Reshaping a nanobody against a PqqD family protein

An asparagine on one of the target's helices sat at the heart of this site, flanked by aromatic side chains and acidic residues. The target was a PqqD family protein from Alphaproteobacteria, and the binder a nanobody of 120 residues. Every structure and binding effect described here was predicted by computation, and none was measured.

Target sequence: MTAESNETNGAAPSGKLTISENALLEDMGDEAVILNINNERYYGLDRNGINFWTWLKEEGDVDKALARAVAAYDNVDADTLKKDLGVFVVELNNAGLLTFHEADS

Starting nanobody: EVQLAESGGGLVEPGGSLRLSCAASGRIPRYNSMGWGRQAPGKQRELVATIDIYGITKYVDSVKGRFTISRDNAKNTVYLQMNSLKPEDTAVYYCNARYGGFLGEAEDSWGQGTQVTVSS

Co-folded model of the target and the binder:
């Protein structure tokens, strides 16, 4: 079986994940800043990014976080949210801010 | 690059209305926010209304209830309906597009501006 399930069809990562303990978020209301302690880089988030980060961290699972997004943005097409959340997850992974887990590992 | 083309400015009496339009063209990142800023003579430019791709709007207090921002994502166009205009609304109005809402440094593009003058 492919534990190496397509690390990037790019559009729709799924499954369990963990937000890095080395990612420190400071919420400033409508914006937040993430510091990656490992490389000392800073990243900005707007309100939507804060929401996605929060749901990913609380759920630990991309599909569950998507369900939260669909409920919260009831006027936004679910396929749009899935694509945007997917892009966000890939960006976090590329920045070293999360780890994917195999569902059956 | 993104190019922003504003229209709809003009001279209007107090209490009147204007509708501004801004069309974005070029390579537009999918996740973005569009909006309107204004700059009166001798003052710094201020964002007065924004709308993101999910339709979430923000307004400064001085325009709430009088201005309404909307967007057409298919046309990459944003509109500002300005009602109950006051002399204090006189300014050059600039279209704004902001990219980089998730991770990364946010970048702004600004249009060349359209004059709005509210005078008797």
């Amino acid at each position: 079986m492919t534990a190496e399930s397509n690390e990037t069809n790019g559009a729709a990562p799924s499954g369990k994940l963990t937000i890095s303990e080395n990612a420190l978020l400071e919420d400033m209301g409508d914006e937040a800043v993430i510091l990656n302690i490992n490389n000392e880089r800073y990243y900005g988030l707007d309100r939507n990014g804060i929401n996605f980060w929060t749901w990913l961290k609380e759920e630990g699972d991309v599909d569950k976080a998507l369900a939260r997004a669909v409920a919260a943005y009831d006027n936004v097409d679910a396929d749009t949210l899935k694509k945007d959340l997917g892009v966000f997850v890939v960006e976090l992974n590329n920045a070293g801010l999360l780890t994917f887990h195999e569902a059956d590992s | 690059e993104v190019q922003l083309a504003e229209s709809g400015g003009g001279l209007v009496e107090p209490g009147g209305s204007l509708r501004l339009s801004c069309a974005a063209s070029g390579r537009i990142p999918r996740y973005n926010s569009m909006g309107w800023g204004r700059q009166a003579p001798g003052k710094q430019r201020e964002l007065v209304a924004t709308i993101d791709i999910y339709g979430i709007t923000k307004y400064v207090d001085s325009v709430k209830g009088r201005f309404t921002i909307s967007r057409d994502n298919a046309k990459n166009t944003v509109y500002l309906q300005m009602n109950s205009l006051k002399p204090e609304d006189t300014a050059v109005y600039y279209c704004n597009a902001r990219y980089g809402g998730f991770l990364g440094e946010a970048e702004d593009s600004w249009g060349q501006g359209t004059q709005v003058t509210v005078s008797s």

Numbering runs sequentially along each chain, without an antibody scheme. In the starting model that asparagine, Asn48, hydrogen bonded to the binder's Tyr31 and Asp52. Each mutant was built on the best design so far, the template, and compared with it. All replacements were in the binder.

1. Tyr54 to Phe with Gly101 to Phe seemed to hurt predicted binding badly, leaving no reliable pose. In CDR2, Tyr54 had lain against target Asn48, Phe52, Tyr73, Val76 and Leu81 and hydrogen bonded to Asp84. Phenylalanine lacks the hydroxyl, but a ring at 101, where CDR3 skimmed target residues 44 to 46, may also have crowded the interface.

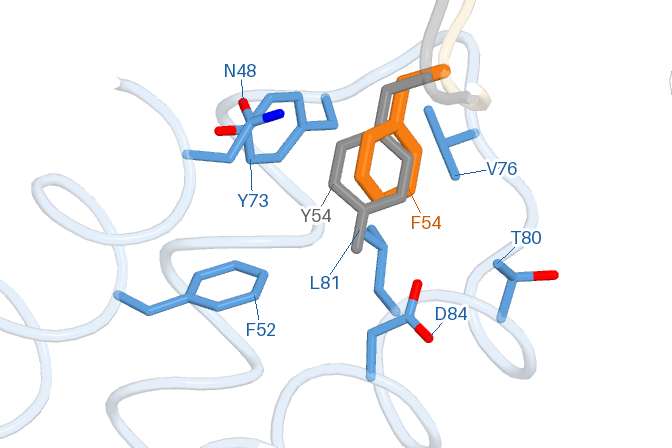
Tyr54 to Phe, laid onto the earlier pose near target Asn48, Phe52 and Asp84, with the old side chain gray, the new one orange and target residues blue. In every panel, a dashed line is a polar contact in that particular model; the discussion ignores those that don't recur across predictions.

2. With Tyr31 to Ile, Tyr54 to Arg, Gly101 to Trp and Gly104 to Tyr, the modelled grip loosened drastically. No dependable complex emerged. Tyr31, in CDR1, had hydrogen bonded to target Asp46 and Asn48, which an isoleucine side chain cannot do, and arginine brought charge to a largely hydrophobic patch.

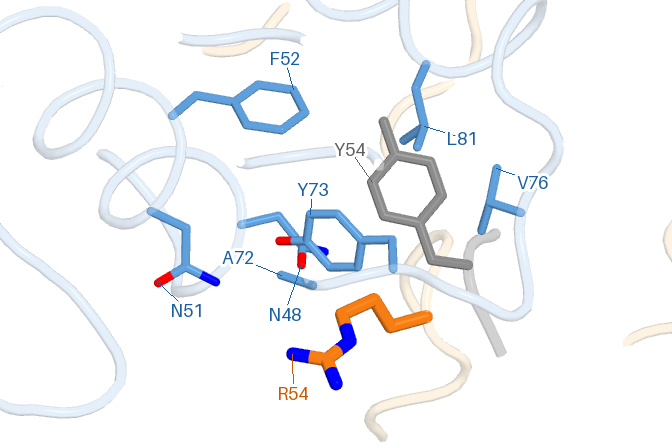
Tyr54 to Arg beside target Asn48, Phe52 and Tyr73.

3. For Tyr54 to Asn, Leu103 to Pro and Gly104 to His, the computed verdict was strongly destabilizing. The binder could not be placed with confidence. Leu103 had rested on target Tyr43, Glu91 and Leu92; proline would shorten that reach and constrain CDR3, while asparagine would cover less surface than tyrosine.

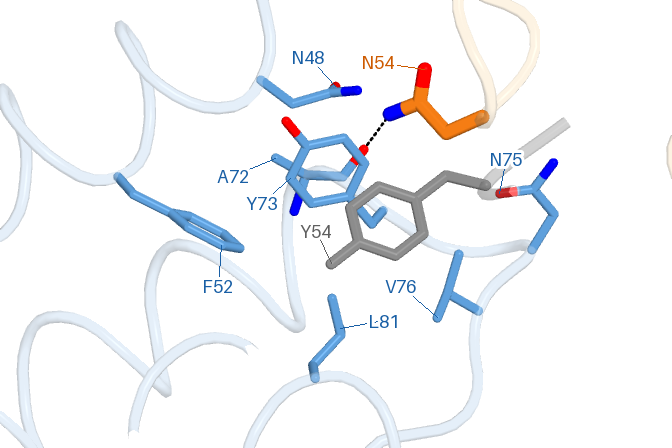
Tyr54 to Asn near target Phe52, Tyr73 and Val76.

4. Changing Tyr54 to Trp, Lys58 to Asn and Phe102 to Met was predicted to hurt greatly, and the docking became uncertain. Lys58 had formed a salt bridge with target Asp30, and Phe102 had covered Gly49, Phe52, Asp84 and Phe88. Losing the charge, losing that ring or enlarging position 54 could each have contributed.

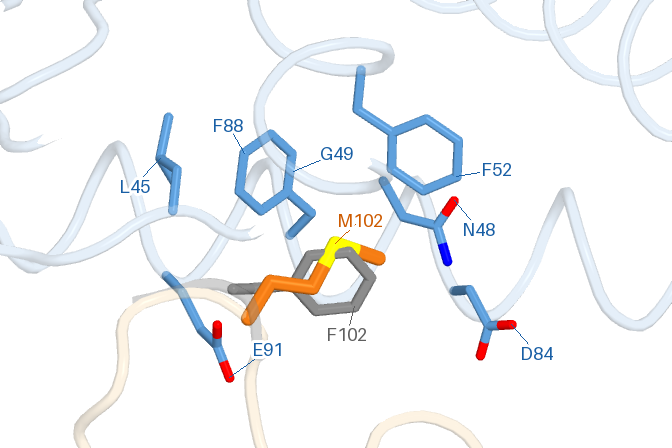
Phe102 to Met among target Gly49, Phe52 and Phe88.

5. Ile53 to Ser, Phe102 to Trp and Leu103 to Ile seemed to help predicted binding, and this mutant became the template. Trp102 kept the phenylalanine's contacts and added target Asn48, Val87 and Glu91, while Ile103 added Leu45 and Phe88. Both made backbone hydrogen bonds to Glu91. The pair probably filled the hydrophobic surface between the helices better; position 53 made no lasting contact before or after.

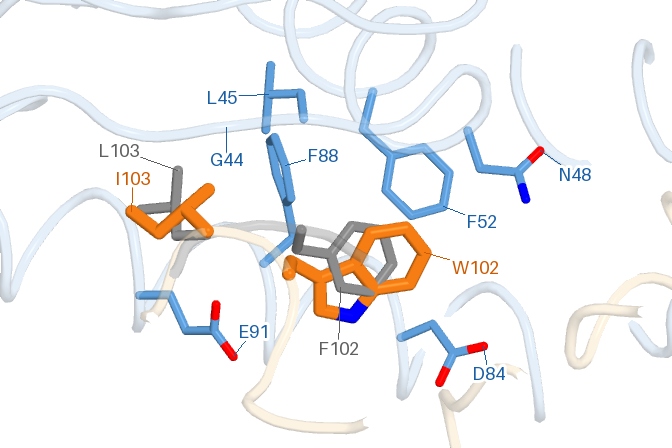
Phe102 to Trp and Leu103 to Ile against target Leu45, Phe52, Phe88 and Glu91.

6. The computed grip slackened severely with Arg30 to Asn, Tyr31 to Leu and Tyr54 to Ser. No credible pose remained. Arg30 had touched target Lys83 and paired with Asp84, so this mutant gave up a salt bridge along with two tyrosines that had supplied both packing and hydrogen bonds.

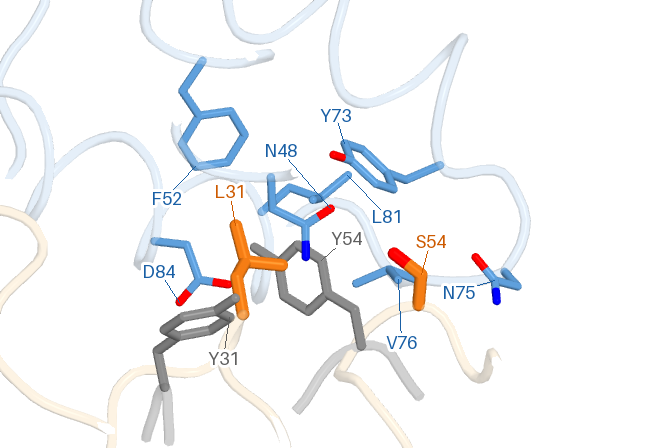
Tyr54 to Ser and Tyr31 to Leu, with target Asn48, Phe52 and Asp84.

7. Tyr31 to Trp with Gly104 to Asp was judged destabilizing in the model. Trp31 held none of the tyrosine's contacts with target Asp46 and Asn48, and binder Arg30 left Lys83. Asp104 only brushed target Gly44, and its charge may have been unwelcome near Glu91, which the glycine had grazed.

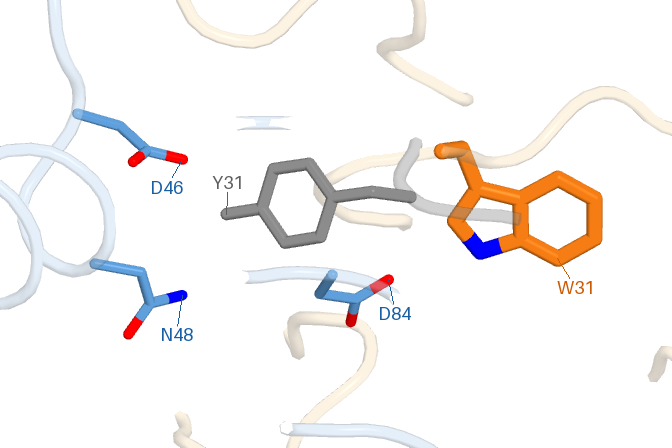
Tyr31 to Trp near target Asp46, Asn48 and Asp84.

8. Arg30 to Pro, Asp52 to Leu, Tyr54 to Ile and Ile103 to Leu were together expected to do great harm. The pose was undetermined. Leucine at 52 relieved a close approach of like charges with target Asp46 but could not hydrogen bond to Asn48, and the side chains that had bound Asp84 from positions 30 and 54 were gone.

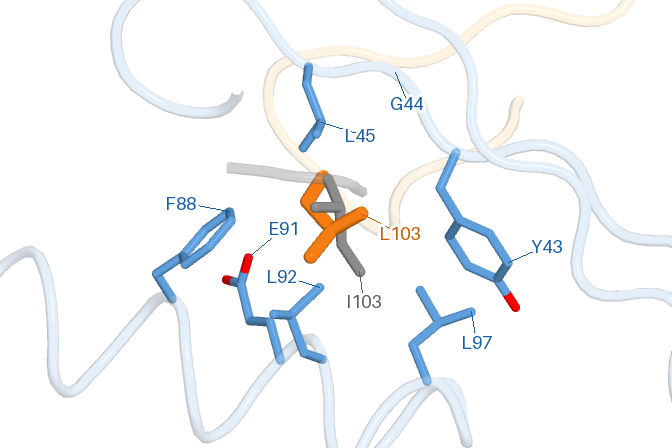
Ile103 to Leu beside target Tyr43, Leu45, Phe88 and Leu92.

9. Arg30 to Asn, Tyr31 to Leu and Trp102 to Tyr seemed very damaging to predicted binding, with no trustworthy pose. Tyrosine offered less surface than tryptophan to target Phe52, Val87 and Phe88. The CDR1 pair had also appeared in mutant 6, however, and might have accounted for both results.

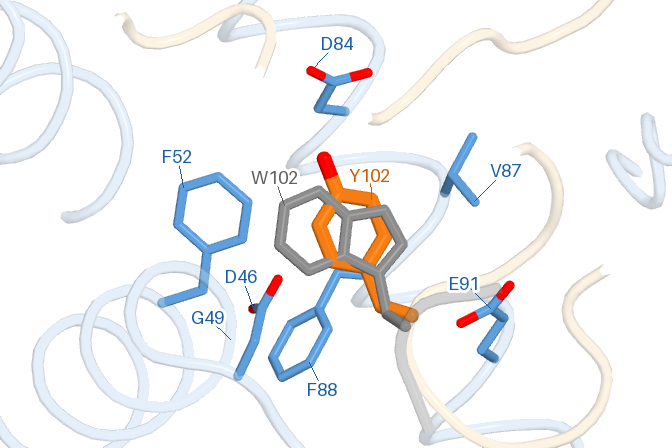
Trp102 to Tyr near target Phe52, Val87 and Phe88.

10. With Gly101 to Lys and Glu105 to Phe, the modelled grip tightened, giving a new template. Glu105 had found no steady partner, whereas Phe105 settled on target Tyr42, Tyr43 and Gly44, and the backbone of binder Gly104 bonded to that of Gly44. Lys101 lay along target Glu91, a favorable pairing of charges, although no salt bridge appeared. Binder Arg30 lost its contact with Lys83. CDR3 had apparently gained a foothold on the strand.

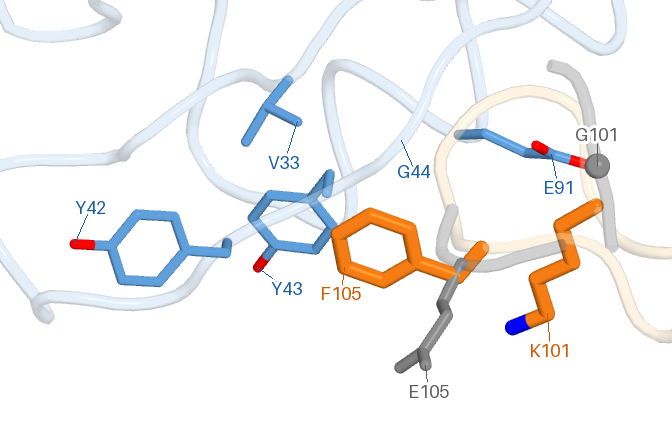
Glu105 to Phe and Gly101 to Lys by target Tyr42, Tyr43 and Glu91, with the old binder laid onto the new pose.

11. The prediction for Gly104 to Ala with Asp108 to Glu was stabilizing, and both were carried forward. Ala104 retained the backbone hydrogen bond to target Gly44, and binder Ile103 now made one as well. Position 108 stayed clear of the target. Alanine, being less flexible than glycine, may have steadied the loop against the strand.

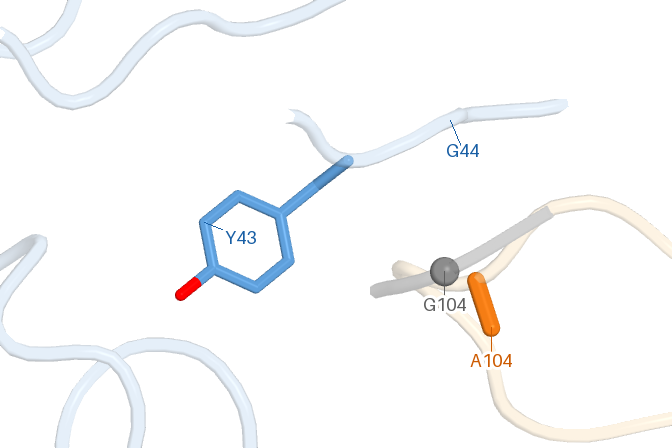
Gly104 to Ala alongside target Tyr43 and Gly44.

12. Changing Lys101 to Asp, Ala104 to Gly, Phe105 to Ile and Glu107 to Leu appeared to hurt computed binding greatly. Asp101 set a negative charge against target Glu91. Ile105 kept none of the ring's packing, which by then included target Val33, and positions 103 and 104 lost their bonds to Gly44. Binder Asp52 also came close to target Asp46, while position 107 remained uninvolved.

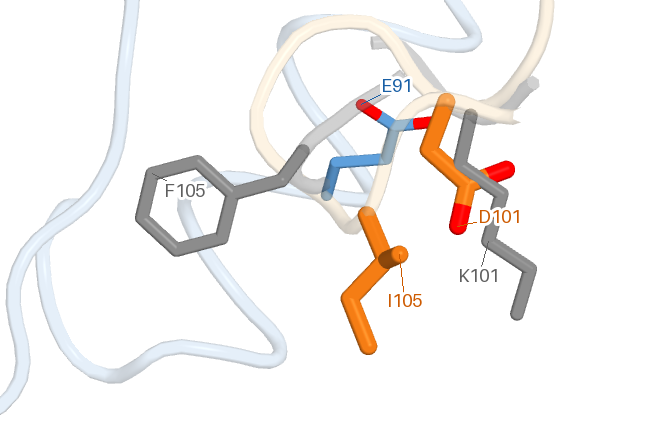
Phe105 to Ile and Lys101 to Asp with target Glu91, the old binder laid onto the new pose.

13. Ile28 to Val, Asn32 to His, Ala104 to Thr and Ala106 to Pro seemed to help predicted binding, and all entered the template. The contacts did not readily explain this. His32 barely reached target Asp46, Thr104 lost the backbone bond to Gly44, and positions 28 and 106 had no stable partners. Binder Arg30 switched its salt bridge from Asp84 to Asp46, which Tyr31 released. Proline may have stiffened CDR3.

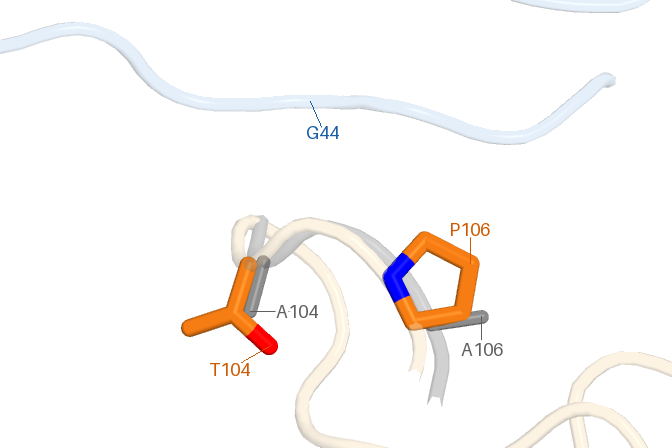
Ala104 to Thr and Ala106 to Pro near target Gly44.

14. The predicted grip weakened sharply with Tyr54 to Val, Lys101 to Arg and Phe105 to Leu. No pose could be trusted. Arginine preserved the charge beside target Glu91, so the likelier cause was the loss of the two rings, one lying on Phe52 and Tyr73 and the other on the strand.

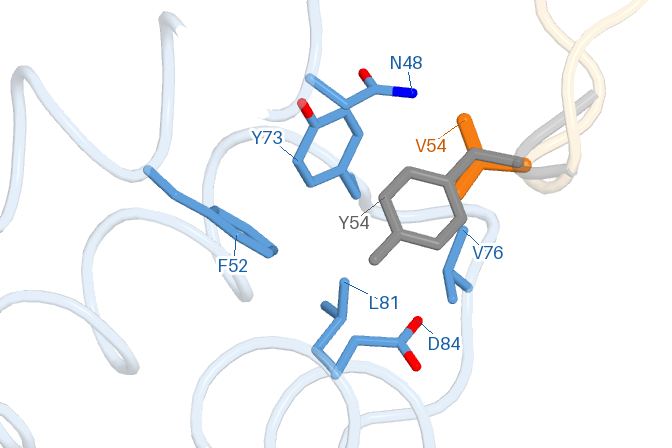
Tyr54 to Val, laid onto the earlier pose among target Phe52, Tyr73 and Leu81.

15. Tyr31 to Phe, Lys101 to Asp, Thr104 to Ser and Phe105 to Glu proved destabilizing in the prediction. Positions 31 and 104 changed little, the first out of contact and the second just touching target Gly44. More plausibly, the cost came from Asp101 facing target Glu91 and from Glu105 abandoning Val33, Tyr42, Tyr43 and Gly44.

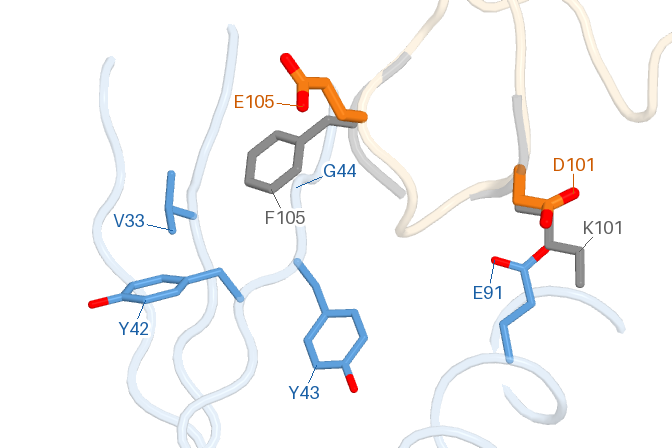
Phe105 to Glu and Lys101 to Asp near target Val33, Tyr42, Tyr43 and Glu91.

16. Ser53 to Ile, Lys101 to Asp, Thr104 to Gly and Phe105 to Glu were predicted to hurt. Ile53 grazed target Asn48 and Asp84, and Gly104 regained its backbone bond to Gly44, but binder Ile103 lost its own and Arg30 parted from Asp46. Again like charges met at target Glu91, and Glu105 scarcely touched the strand.

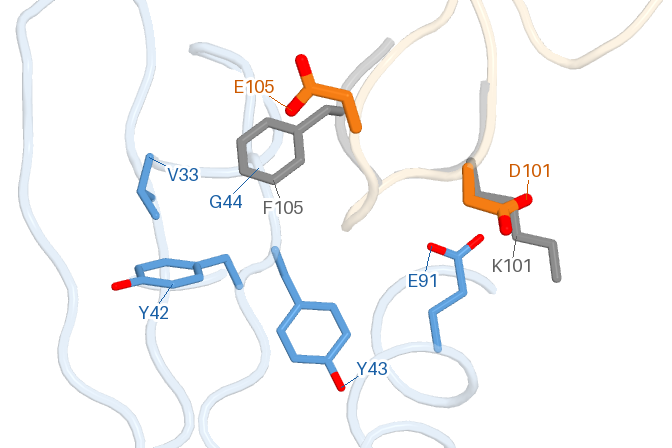
Phe105 to Glu and Lys101 to Asp with target Tyr42, Gly44 and Glu91.

17. Arg98 to Tyr with Phe105 to Tyr seemed to harm modelled binding severely. Arg98, in CDR3, had formed a salt bridge with target Glu31, and neither tyrosine made a persistent contact. The added hydroxyl at 105 may have fitted poorly by target Val33 and Tyr42, or losing the bridge may have unsettled the loop.

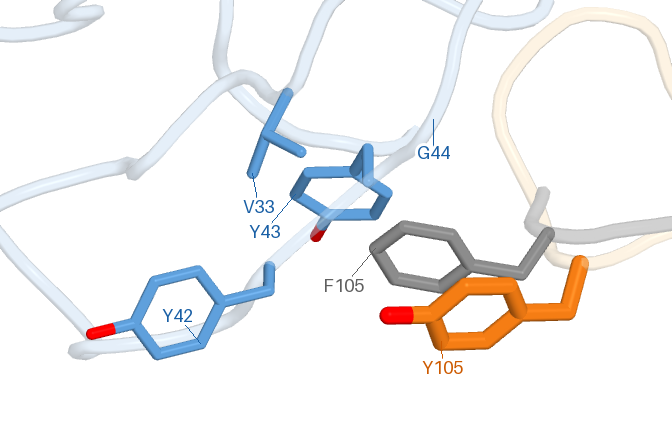
Phe105 to Tyr beside target Val33, Tyr42, Tyr43 and Gly44.

18. With Lys101 to Asp, Thr104 to Gly, Phe105 to Glu and Pro106 to Ala, the computed grip loosened greatly. The CDR3 contacts changed as in mutant 16: repulsion at target Glu91, lost packing at 105, and the Gly44 bond passing from Ile103 to Gly104. The larger penalty hinted that Pro106 supported the loop without touching the target, although the two mutants also differed at 53.

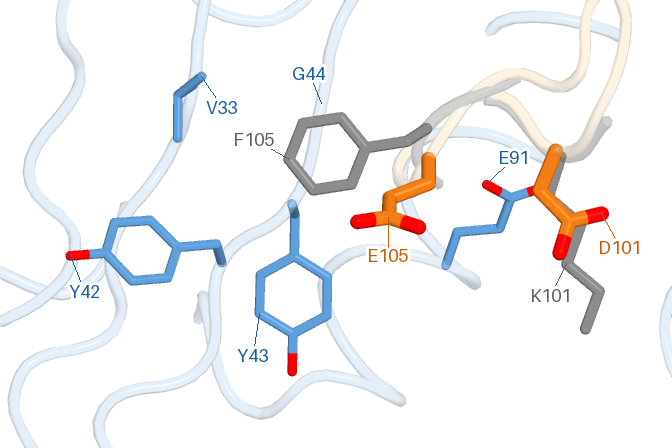
Phe105 to Glu and Lys101 to Asp by target Val33, Tyr43, Gly44 and Glu91.

The best design was mutant 13, which also carried the replacements of mutants 5, 10 and 11. It was predicted to bind far better than the starting nanobody, through a confidently modelled interface.

Final nanobody: EVQLAESGGGLVEPGGSLRLSCAASGRVPRYHSMGWGRQAPGKQRELVATIDSYGITKYVDSVKGRFTISRDNAKNTVYLQMNSLKPEDTAVYYCNARYGKWITFPEESWGQGTQVTVSS

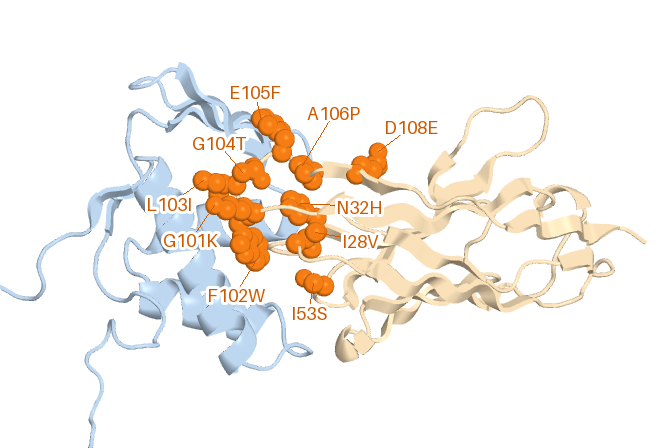
The whole final complex, with the target pale blue, the binder pale orange and side chains that differ from the start as orange spheres.

The predictions favored three hydrophobic anchors, although no replacement was tested alone. The first was binder Tyr54, packed against target Phe52, Tyr73, Val76 and Leu81 and hydrogen bonded to Asp84; every mutant that replaced it lost a reliable pose. The second was a broad ring and a branched aliphatic side chain, Trp102 and Ile103, around target Phe88, with backbone bonds to Glu91 and Gly44. The third was Phe105, a nonpolar ring on target Val33, Tyr42 and Tyr43.

Around these, the models favored positive side chains facing the target's acids: Arg30 at Asp46, Lys58 at Asp30, Arg98 at Glu31 and Lys101 by Glu91. Binder Asp52 kept its hydrogen bond to Asn48. Less certainly, they favored a less flexible CDR3, with alanine or threonine at 104 and proline at 106. On this evidence, the changes to avoid were an acid at 101, an acidic or aliphatic side chain at 105, and anything that removed the tyrosine at 54.